# Fitting a minibinder to a RelE/StbE family toxin

A surface that mixes greasy and charged side chains poses a chemical problem: a binder must shield the nonpolar ones from water without stranding the charges. Here that surface belongs to a bacterial addiction module toxin of the RelE/StbE family, and the binder has 94 residues.

Target sequence: MKVVWTEPARQDLRQIFEYIAEDSPKAASKLLSIIQERAVLLQDNPHMGRMGRVDGTRELVIAGTTYILPYRVKDNQIQILAVFHEARQWPETFELN

Starting binder sequence: MSEAERVRRLKEAIDREGVAWFTQLQLELDPDPSPEKARQRRRNVRAFLRDARRVIERNGGKPTLKRVERMALGEFLLHQLLVASGQIDDDDDQ

Modelled complex:
């Protein structure tokens, strides 16, 4: 099942990568590798994330980091809705298509 | 120093220092590229740096070499993620 990064999730990643790269370009690259590894696992196990705080979603905690991937399984896709730091306030809804 | 002179110096610094820095960082991430891949990577690096400078300018910011480099790296990492997920193509990887 294919992982799809939604535009909001892409914008979150841009901000995160740029922010981390200000101090450590190498740390930003390492975060990419961790996220890719977890996304591959998610492709094989679409329901491995815990039940999400927003209805109709699940959440994958990125082990070794403070980041969480809210996602949903729809249309034979794993749609990543955002990339959140675990202390961030969740929205009541995601913009879903 | 005039604004035009600052812009000119920034573009020169990107062309020499930024490209070299970003290329070397990519070698740390993916060592031993083929000569053909290395040439294409260098061309792509220039595009990322140019686009990052333009974005900063359009948003009313004052681009510096470091700020351009960090934004370009962020875009490069996102691009690599999207290629790996099959959401976009990378002709160099095909």
């Amino acid at each position: 099942m294919k992982v799809v990064w939604t535009e909001p999730a892409r914008q979150d990643l841009r901000q995160i990568f740029e922010y981390i790269a200000e101090d450590s370009p190498k740390a930003a690259s390492k975060l990419l590798s961790i996220i890719q590894e977890r996304a591959v696992l998610l492709q094989d196990n679409p329901h491995m994330g815990r039940m999400g705080r927003v209805d109709g979603t699940r959440e994958l905690v990125i082990a070794g980091t403070t980041y969480i991937l809210p996602y949903r399984v729809k249309d034979n896709q794993i749609q990543i809705l955002a990339v959140f730091h675990e202390a961030r306030q969740w929205p009541e809804t995601f913009e879903l298509n | 120093m005039s604004e035009a002179e600052r812009v000119r110096r920034l573009k020169e610094a990107i062309d020499r220092e930024g490209v070299a820095w970003f290329t070397q960082l990519q070698l740390e991430l993916d060592p031993d590229p083929s000569p053909e891949k290395a040439r294409q990577r260098r061309r792509n690096v220039r595009a990322f740096l140019r686009d990052a400078r333009r974005v900063i300018e359009r948003n009313g910011g004052k681009p510096t070499l470091k700020r351009v480099e960090r934004m370009a790296l962020g875009e490069f990492l996102l691009h690599q993620l999207l290629v790996a997920s099959g959401q976009i193509d990378d002709d160099d990887d095909q």

Every structure and binding effect described here comes from computation, not from experiment.

At the start, the binder's third helix lays Leu77, Leu78, Leu81 and Leu82 against the target, its first helix meets the target's Pro25 and Ser29, and a loop reaches the target's strand at Val4 and Trp5. All mutations are in the binder. Each candidate is built from the best design so far, called the reference, and compared with it.

## Leucine 82 to tyrosine

What is the likely effect of this mutation? A large predicted loss in binding. Leu82, in the third helix, rests against the target's Trp5 and Arg10. With tyrosine there, the binder has no reliable modelled position. The longer, rigid ring may not fit where a branched chain does.

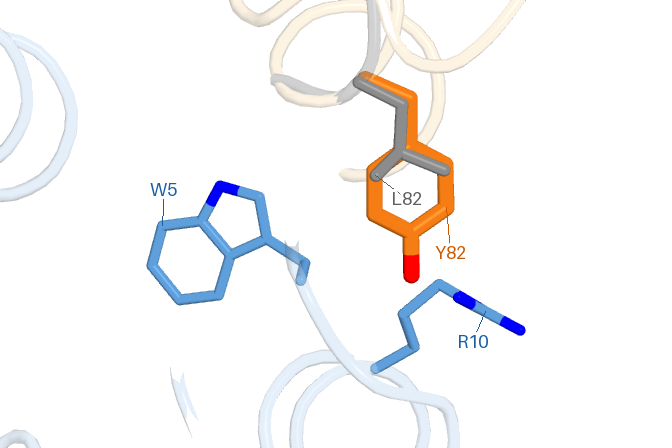
Leucine 82 to tyrosine beside the target's Trp5 and Arg10, with the old side chain gray, the new one orange and target residues blue. The close-ups each come from a single predicted structure, whose polar contacts are dashed; the text follows the consensus of the predictions, so the two can differ.

## Glutamate 28 to arginine, leucine 73 to valine, leucine 81 to arginine, leucine 82 to phenylalanine

Do these mutations make the association less stable? Yes, it is predicted to be far less stable, and no convincing complex forms. Leu81 normally sits among the target's Trp5, Leu32, Ile35 and Gln36, a plausible place for a charge to be costly. But position 82 also gains a ring, position 73 shortens beside the target's Pro25, and position 28 turns positive near its Lys26, so the blame cannot be assigned.

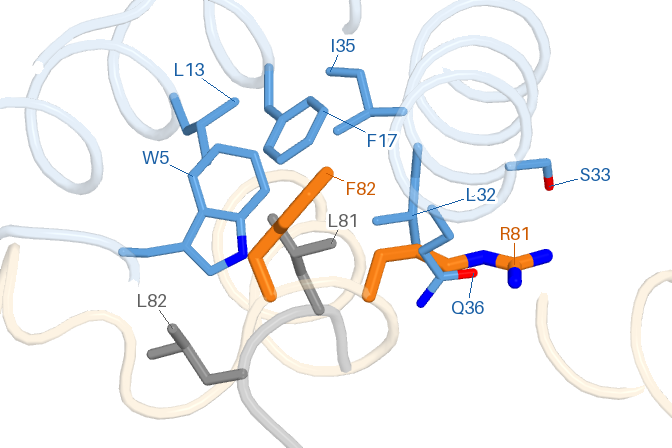
Leucine 81 to arginine and leucine 82 to phenylalanine, laid onto the earlier pose near the target's Trp5, Leu32, Ile35 and Gln36.

## Glycine 74 to alanine

Is this mutation enhancing, neutral or detrimental to affinity? Enhancing, by prediction. Gly74, in the third helix, only grazes the target's Phe17 and Glu18, whereas alanine packs against both. Its methyl group probably fills a small gap, and alanine also favors a helix more than glycine does. This candidate becomes the reference.

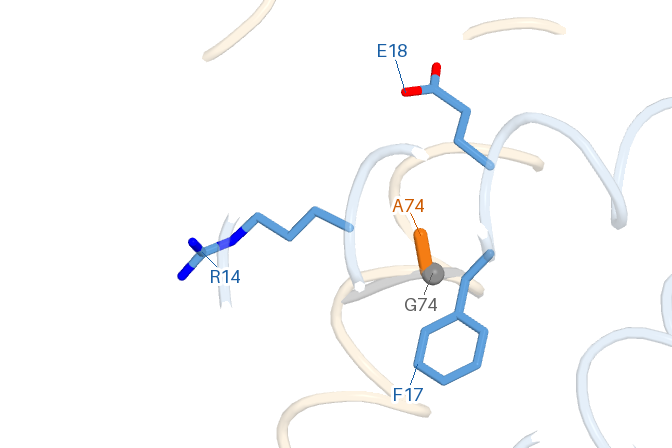
Glycine 74 to alanine beside the target's Arg14, Phe17 and Glu18.

## Leucine 78 to tryptophan

After this mutation, does the binder hold the target more or less avidly? Much less avidly, the prediction suggests. Leu78 nestles against the target's Leu13, Arg10 and Arg14; arginine's stem offers a nonpolar surface despite its charged tip. Tryptophan leaves the binding arrangement uncertain, probably because its double ring needs too much room.

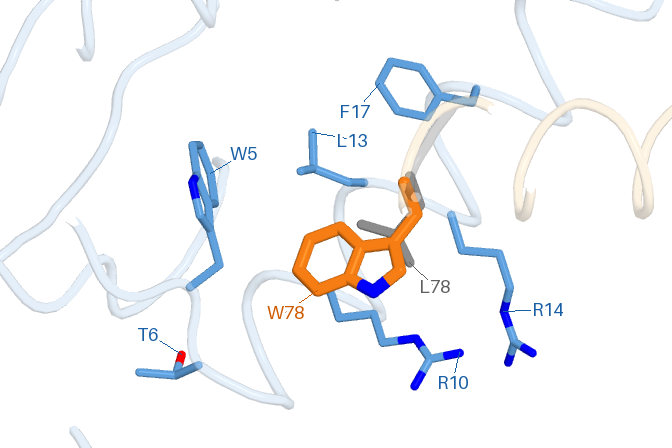
Leucine 78 to tryptophan near the target's Arg10, Leu13, Arg14 and Phe17.

## Leucine 25 to phenylalanine, leucine 77 to lysine, leucine 78 to valine, leucine 81 to aspartate

How are these mutations likely to affect binding? A loss is predicted, and the binder shifts on the target. Leu77 touches the target's Phe17, Ala28, Ser29 and Leu32, but lysine keeps only Phe17. Asp81 keeps only the target's Leu32, Val78 trades the target's Arg10 for Leu32, and Phe25 still meets its Pro25.

The binder's Ser85 gains a hydrogen bond to the target's Gln36, while its Glu28 loses a salt bridge to the target's Lys26. Putting two charges on a greasy patch is a likely cost, though neither is tested alone.

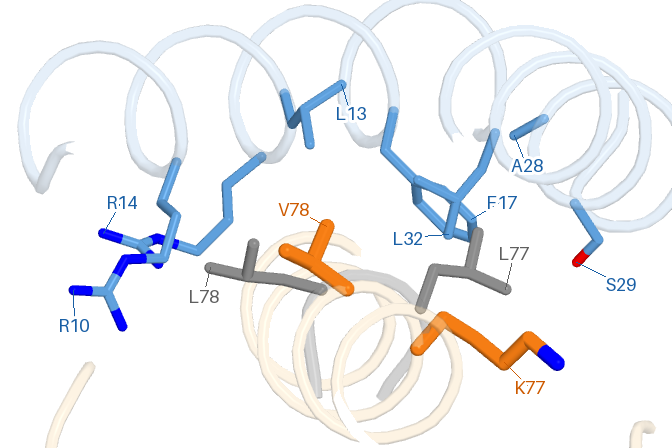
Leucine 78 to valine and leucine 77 to lysine near the target's Leu13, Arg14, Phe17 and Leu32.

## Leucine 81 to tyrosine

Is the complex destabilized by this mutation? Yes, severely, according to the model. Tyrosine hydrogen-bonds to the target's Trp5 and still touches its Leu32 and Gln36, but no longer reaches Ile35. The binder's Leu82 also loses the target's Trp5, and the Glu28 salt bridge goes. Even with another hydrogen bond, from the binder's Gln87 to the target's Val3 backbone, the polar gains apparently cannot repay the disturbed packing.

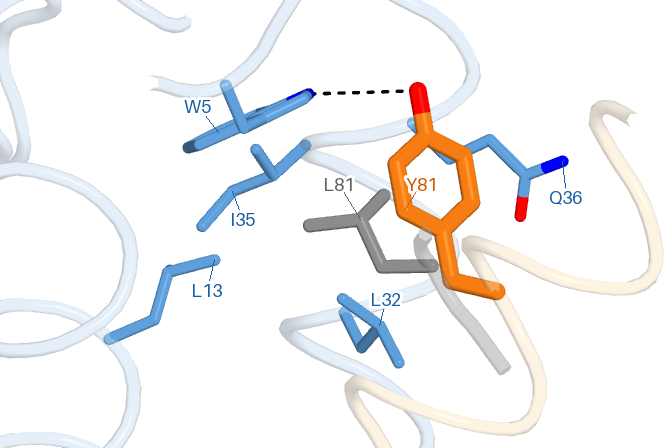
Leucine 81 to tyrosine among the target's Trp5, Leu32, Ile35 and Gln36.

## Leucine 29 to proline, methionine 71 to phenylalanine, leucine 77 to phenylalanine, leucine 82 to arginine

Should this set be classed as enhancing, neutral or detrimental? Strongly detrimental to predicted affinity, with no dependable placement of the binder. Proline may disrupt the first helix where Leu29 meets the target's Ser29. Rings replace the side chains facing the target's Glu18 and Phe17, and Arg82 brings positive charge toward its Arg10. Any of these could contribute.

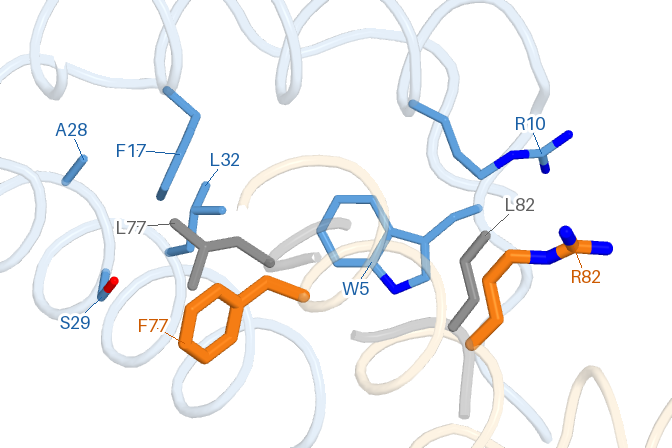
Leucine 77 to phenylalanine and leucine 82 to arginine near the target's Trp5, Arg10, Phe17 and Leu32.

## Arginine 67 to leucine, leucine 77 to arginine, leucine 82 to tyrosine, serine 85 to alanine

Does this candidate bind more or less avidly? Far less avidly, as computed, and its position on the target is unresolved. Arg67 and Ser85 make only glancing contacts in the reference, but Arg77 puts a charge where leucine covers the target's Phe17 and Leu32. Tyr82 is already damaging alone and could account for the result.

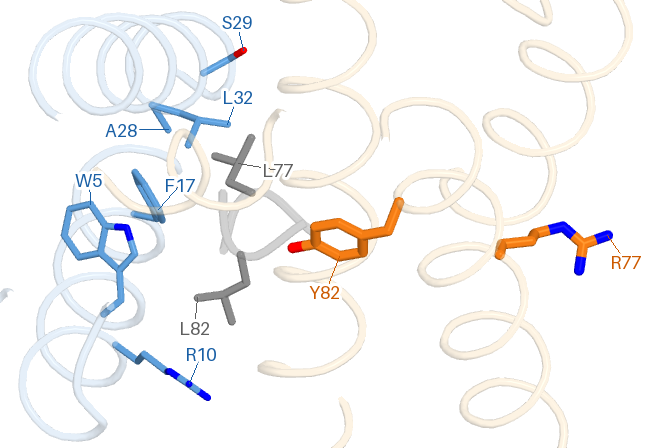
Leucine 77 to arginine and leucine 82 to tyrosine, laid onto the earlier pose near the target's Trp5, Arg10, Phe17 and Leu32.

## Glutamate 28 to histidine

What is this mutation likely to do? It is predicted to weaken binding. Glu28, in the first helix, packs against the target's Lys26 and forms a salt bridge with it. Histidine keeps the touch without the bridge, and the binder's Met71 slips off the target's Glu18. Losing negative charge near the lysine may be the cost.

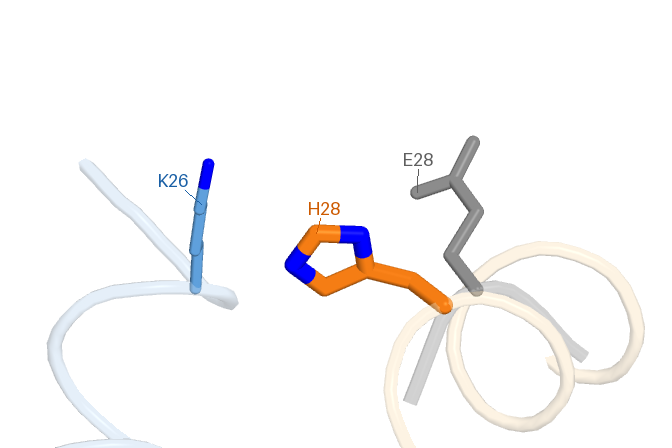
Glutamate 28 to histidine beside the target's Lys26.

## Arginine 67 to aspartate, arginine 70 to glutamine, glutamate 75 to lysine, leucine 82 to phenylalanine

Do these changes leave the association less stable? Yes, much less in the model, which settles on no clear arrangement. Lys75 replaces the salt-bridge partner of the target's Arg14 with a like charge, and Asp67 brings an acid near its Glu18. Arg70, which lies on the target's Ala21 and Glu22, is shortened, and position 82 again carries a ring. Their effects cannot be separated.

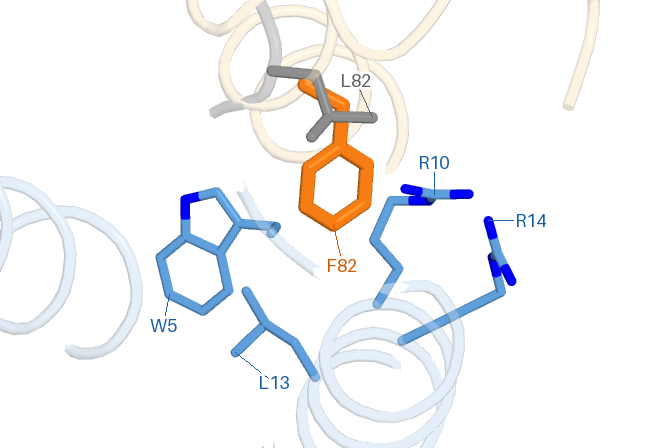
Leucine 82 to phenylalanine near the target's Trp5, Arg10, Leu13 and Arg14.

## Glutamate 28 to arginine, alanine 74 to valine, leucine 78 to isoleucine, glutamine 80 to histidine

Are these mutations enhancing, neutral or detrimental together? Detrimental to predicted affinity. Val74 adds contact with the target's Arg14, Ile78 exchanges the target's Arg10 for Phe17, and His80 touches the target's Leu32 and hydrogen-bonds to its Gln36. Arg28, however, places a positive charge beside the target's Lys26. That repulsion may contribute, and added contacts evidently do not guarantee a better design.

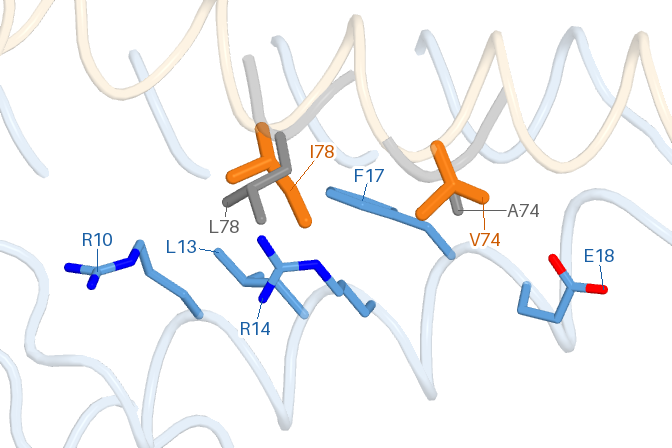
Leucine 78 to isoleucine and alanine 74 to valine near the target's Leu13, Arg14, Phe17 and Glu18.

## Proline 33 to asparagine, arginine 42 to glutamate, lysine 62 to arginine, aspartate 90 to glutamate

With these mutations, is binding more or less avid? More avid, the prediction indicates. Position 42 lies in the second helix and the others in loops, and none touches the target steadily before or after. The binder's Met71 even loses its packing on the target's Glu18, so contacts do not explain the gain. All four mutations pass into the new reference.

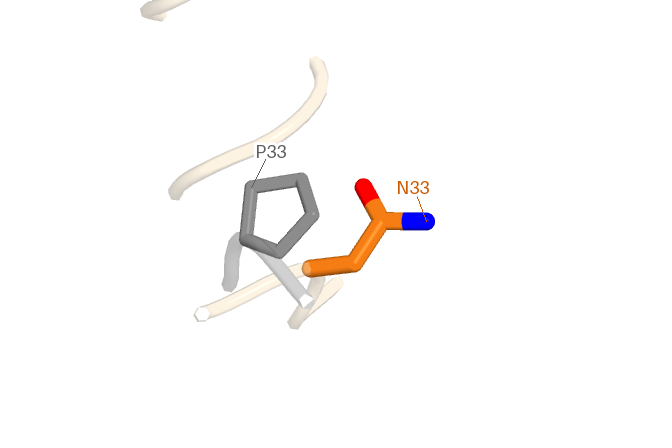
Proline 33 to asparagine, with no target residue close enough to draw.

## Arginine 16 to lysine, methionine 71 to leucine, glutamate 75 to aspartate, serine 85 to glycine

What effect is likely from this set? No real change in predicted binding. Asp75 gives up packing on the target's Arg14 but preserves the salt bridge, suggesting that either acid can serve. Positions 71 and 85 only brush the target, and position 16 stays clear. The binder's Arg70 moves from the target's Glu22 to Pro25 and hydrogen-bonds to the Ala21 backbone. The reference stands.

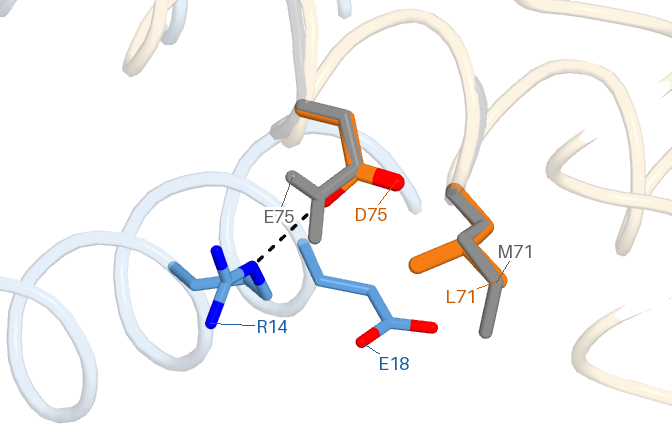
Glutamate 75 to aspartate and methionine 71 to leucine beside the target's Arg14 and Glu18.

## Arginine 70 to tyrosine, alanine 74 to arginine, alanine 84 to asparagine, glutamine 87 to leucine

Does this combination destabilize the association? Yes, greatly by prediction, leaving no trustworthy complex. Arginine may overfill Ala74's space against the target's Phe17 and Glu18. Leucine cannot offer a side-chain hydrogen bond where Gln87 binds the target's Trp5 backbone. Tyr70 and Asn84 also alter positions facing the target, so no single cause stands out.

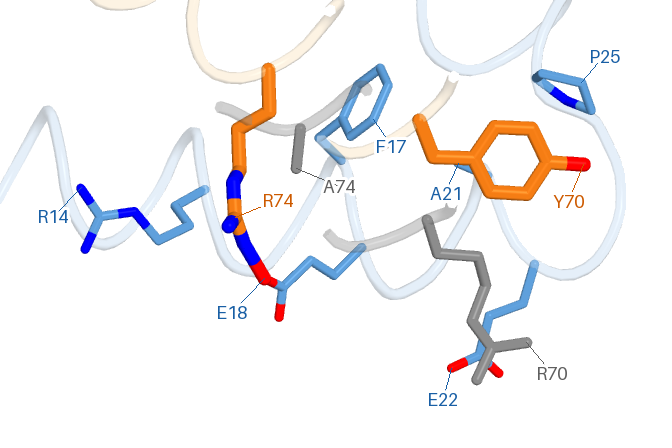
Arginine 70 to tyrosine and alanine 74 to arginine near the target's Phe17, Glu18, Ala21 and Glu22.

## Glutamate 28 to aspartate

Does this mutation count as enhancing, neutral or detrimental? Neutral for predicted affinity, so it is not adopted. The shorter acid loses the salt bridge to the target's Lys26 and makes no lasting contact. The bridge itself therefore seems dispensable. Since histidine fares worse, keeping a negative charge nearby may matter more than direct pairing.

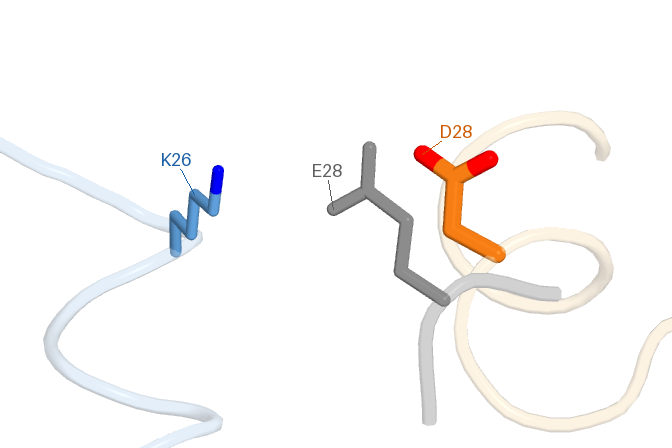
Glutamate 28 to aspartate near the target's Lys26.

## Leucine 29 to phenylalanine, leucine 81 to tyrosine, leucine 82 to tryptophan, glutamine 87 to tyrosine

Is the target held more or less avidly after these mutations? Far less avidly, it is predicted, with no well-defined binding position. Leu29 only skims the target, but the other three positions all pack around its Trp5, where three new rings probably crowd one another. Tyr81 is also harmful on its own.

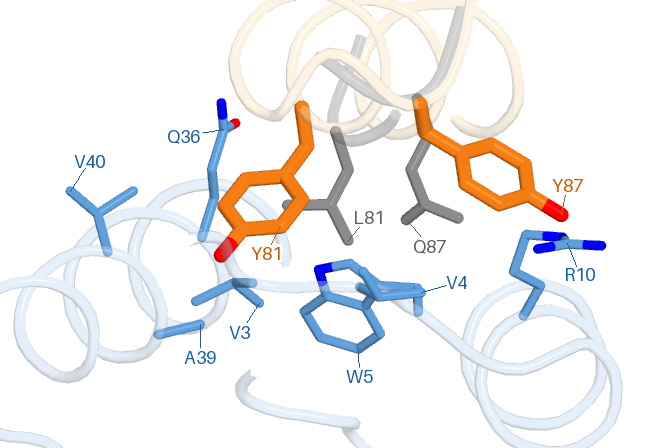
Leucine 81 to tyrosine and glutamine 87 to tyrosine near the target's Val4, Trp5 and Gln36.

## Aspartate 51 to leucine

What is the likely result of this mutation? A large predicted gain in binding. Position 51, in the second helix, has no steady target contact with either side chain. Elsewhere, the binder's Leu25 gains the target's Lys26, Leu29 gains its Lys30, and Arg67 forms a salt bridge with its Glu18. Leucine favors helices more than aspartate does and may steady the fold, though that is an inference. This candidate becomes the reference.

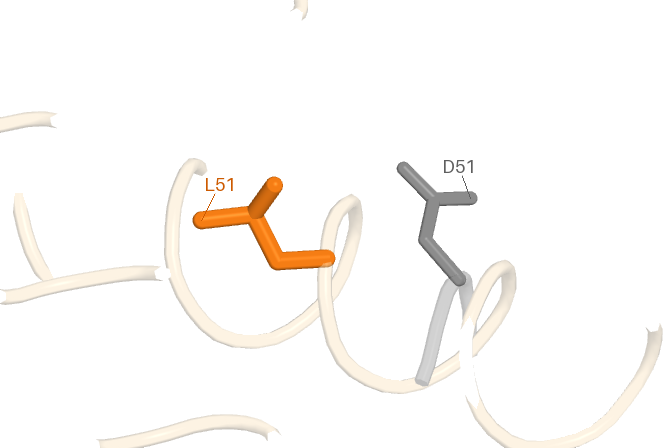
Aspartate 51 to leucine, with no target residue near enough to draw.

## Arginine 67 to lysine

Does this mutation lower the stability of the complex? No, predicted stability is about the same. Arg67, in the third helix, bridges the target's Glu18 and Glu22, while lysine pairs only with Glu22. One bridge appears sufficient here, and the reference keeps arginine.

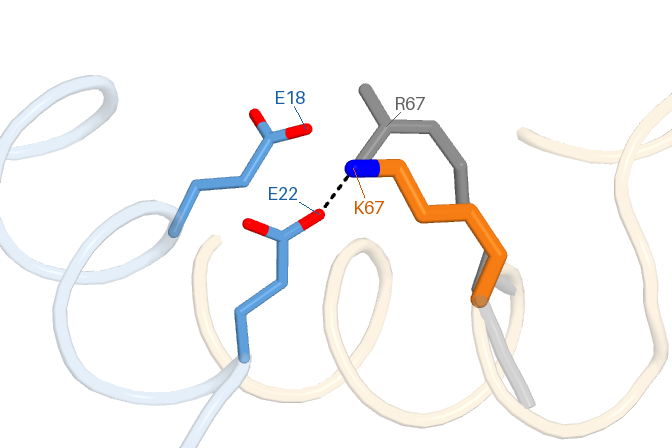
Arginine 67 to lysine beside the target's Glu18 and Glu22.

## Tryptophan 21 to phenylalanine

Would this mutation be classed as enhancing, neutral or detrimental? Neutral, in predicted affinity. From the first helix, either ring packs against the target's Pro25, so tryptophan's extra bulk seems unnecessary. The reference is unchanged.

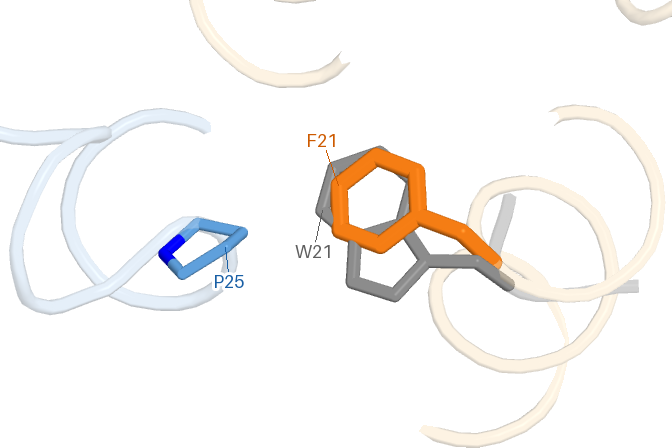
Tryptophan 21 to phenylalanine beside the target's Pro25.

## What this target wants from a binder

The best design carries glycine 74 to alanine, proline 33 to asparagine, arginine 42 to glutamate, lysine 62 to arginine, aspartate 90 to glutamate and aspartate 51 to leucine. It has a confidently modelled interface and is predicted to bind far better than the starting design.

Final binder sequence: MSEAERVRRLKEAIDREGVAWFTQLQLELDPDNSPEKARQRERNVRAFLRLARRVIERNGGRPTLKRVERMALAEFLLHQLLVASGQIDEDDDQ

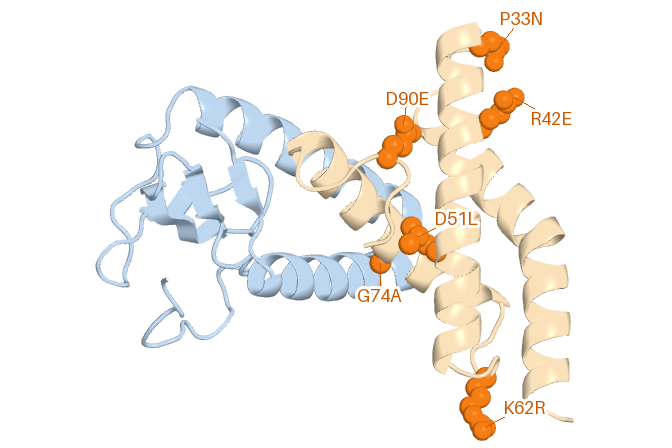
The final complex, with the target pale blue, the binder pale orange and side chains that differ from the start as orange spheres.

The predictions favor leucines at binder positions 77, 78, 81 and 82, covering the target's Trp5, Leu13, Phe17, Leu32 and Ile35. Alanine suits position 74 against the target's Phe17 and Glu18. Gln87 holds the target's Trp5 backbone, though its role is never tested alone.

Around this core, they favor complementary charges with some freedom in length: acids at binder positions 28 and 75 near the target's Lys26 and Arg14, and a base at 67 near its Glu18 and Glu22. Either tryptophan or phenylalanine serves at 21. Positions away from the interface deserve attention too, especially leucine at 51.

The clearest things to avoid are large rings at 78, 81 and 82, each predicted to be costly alone. Charges within the leucine patch and like charges facing the target's charged residues also look unfavorable, although that evidence comes only from combined mutations.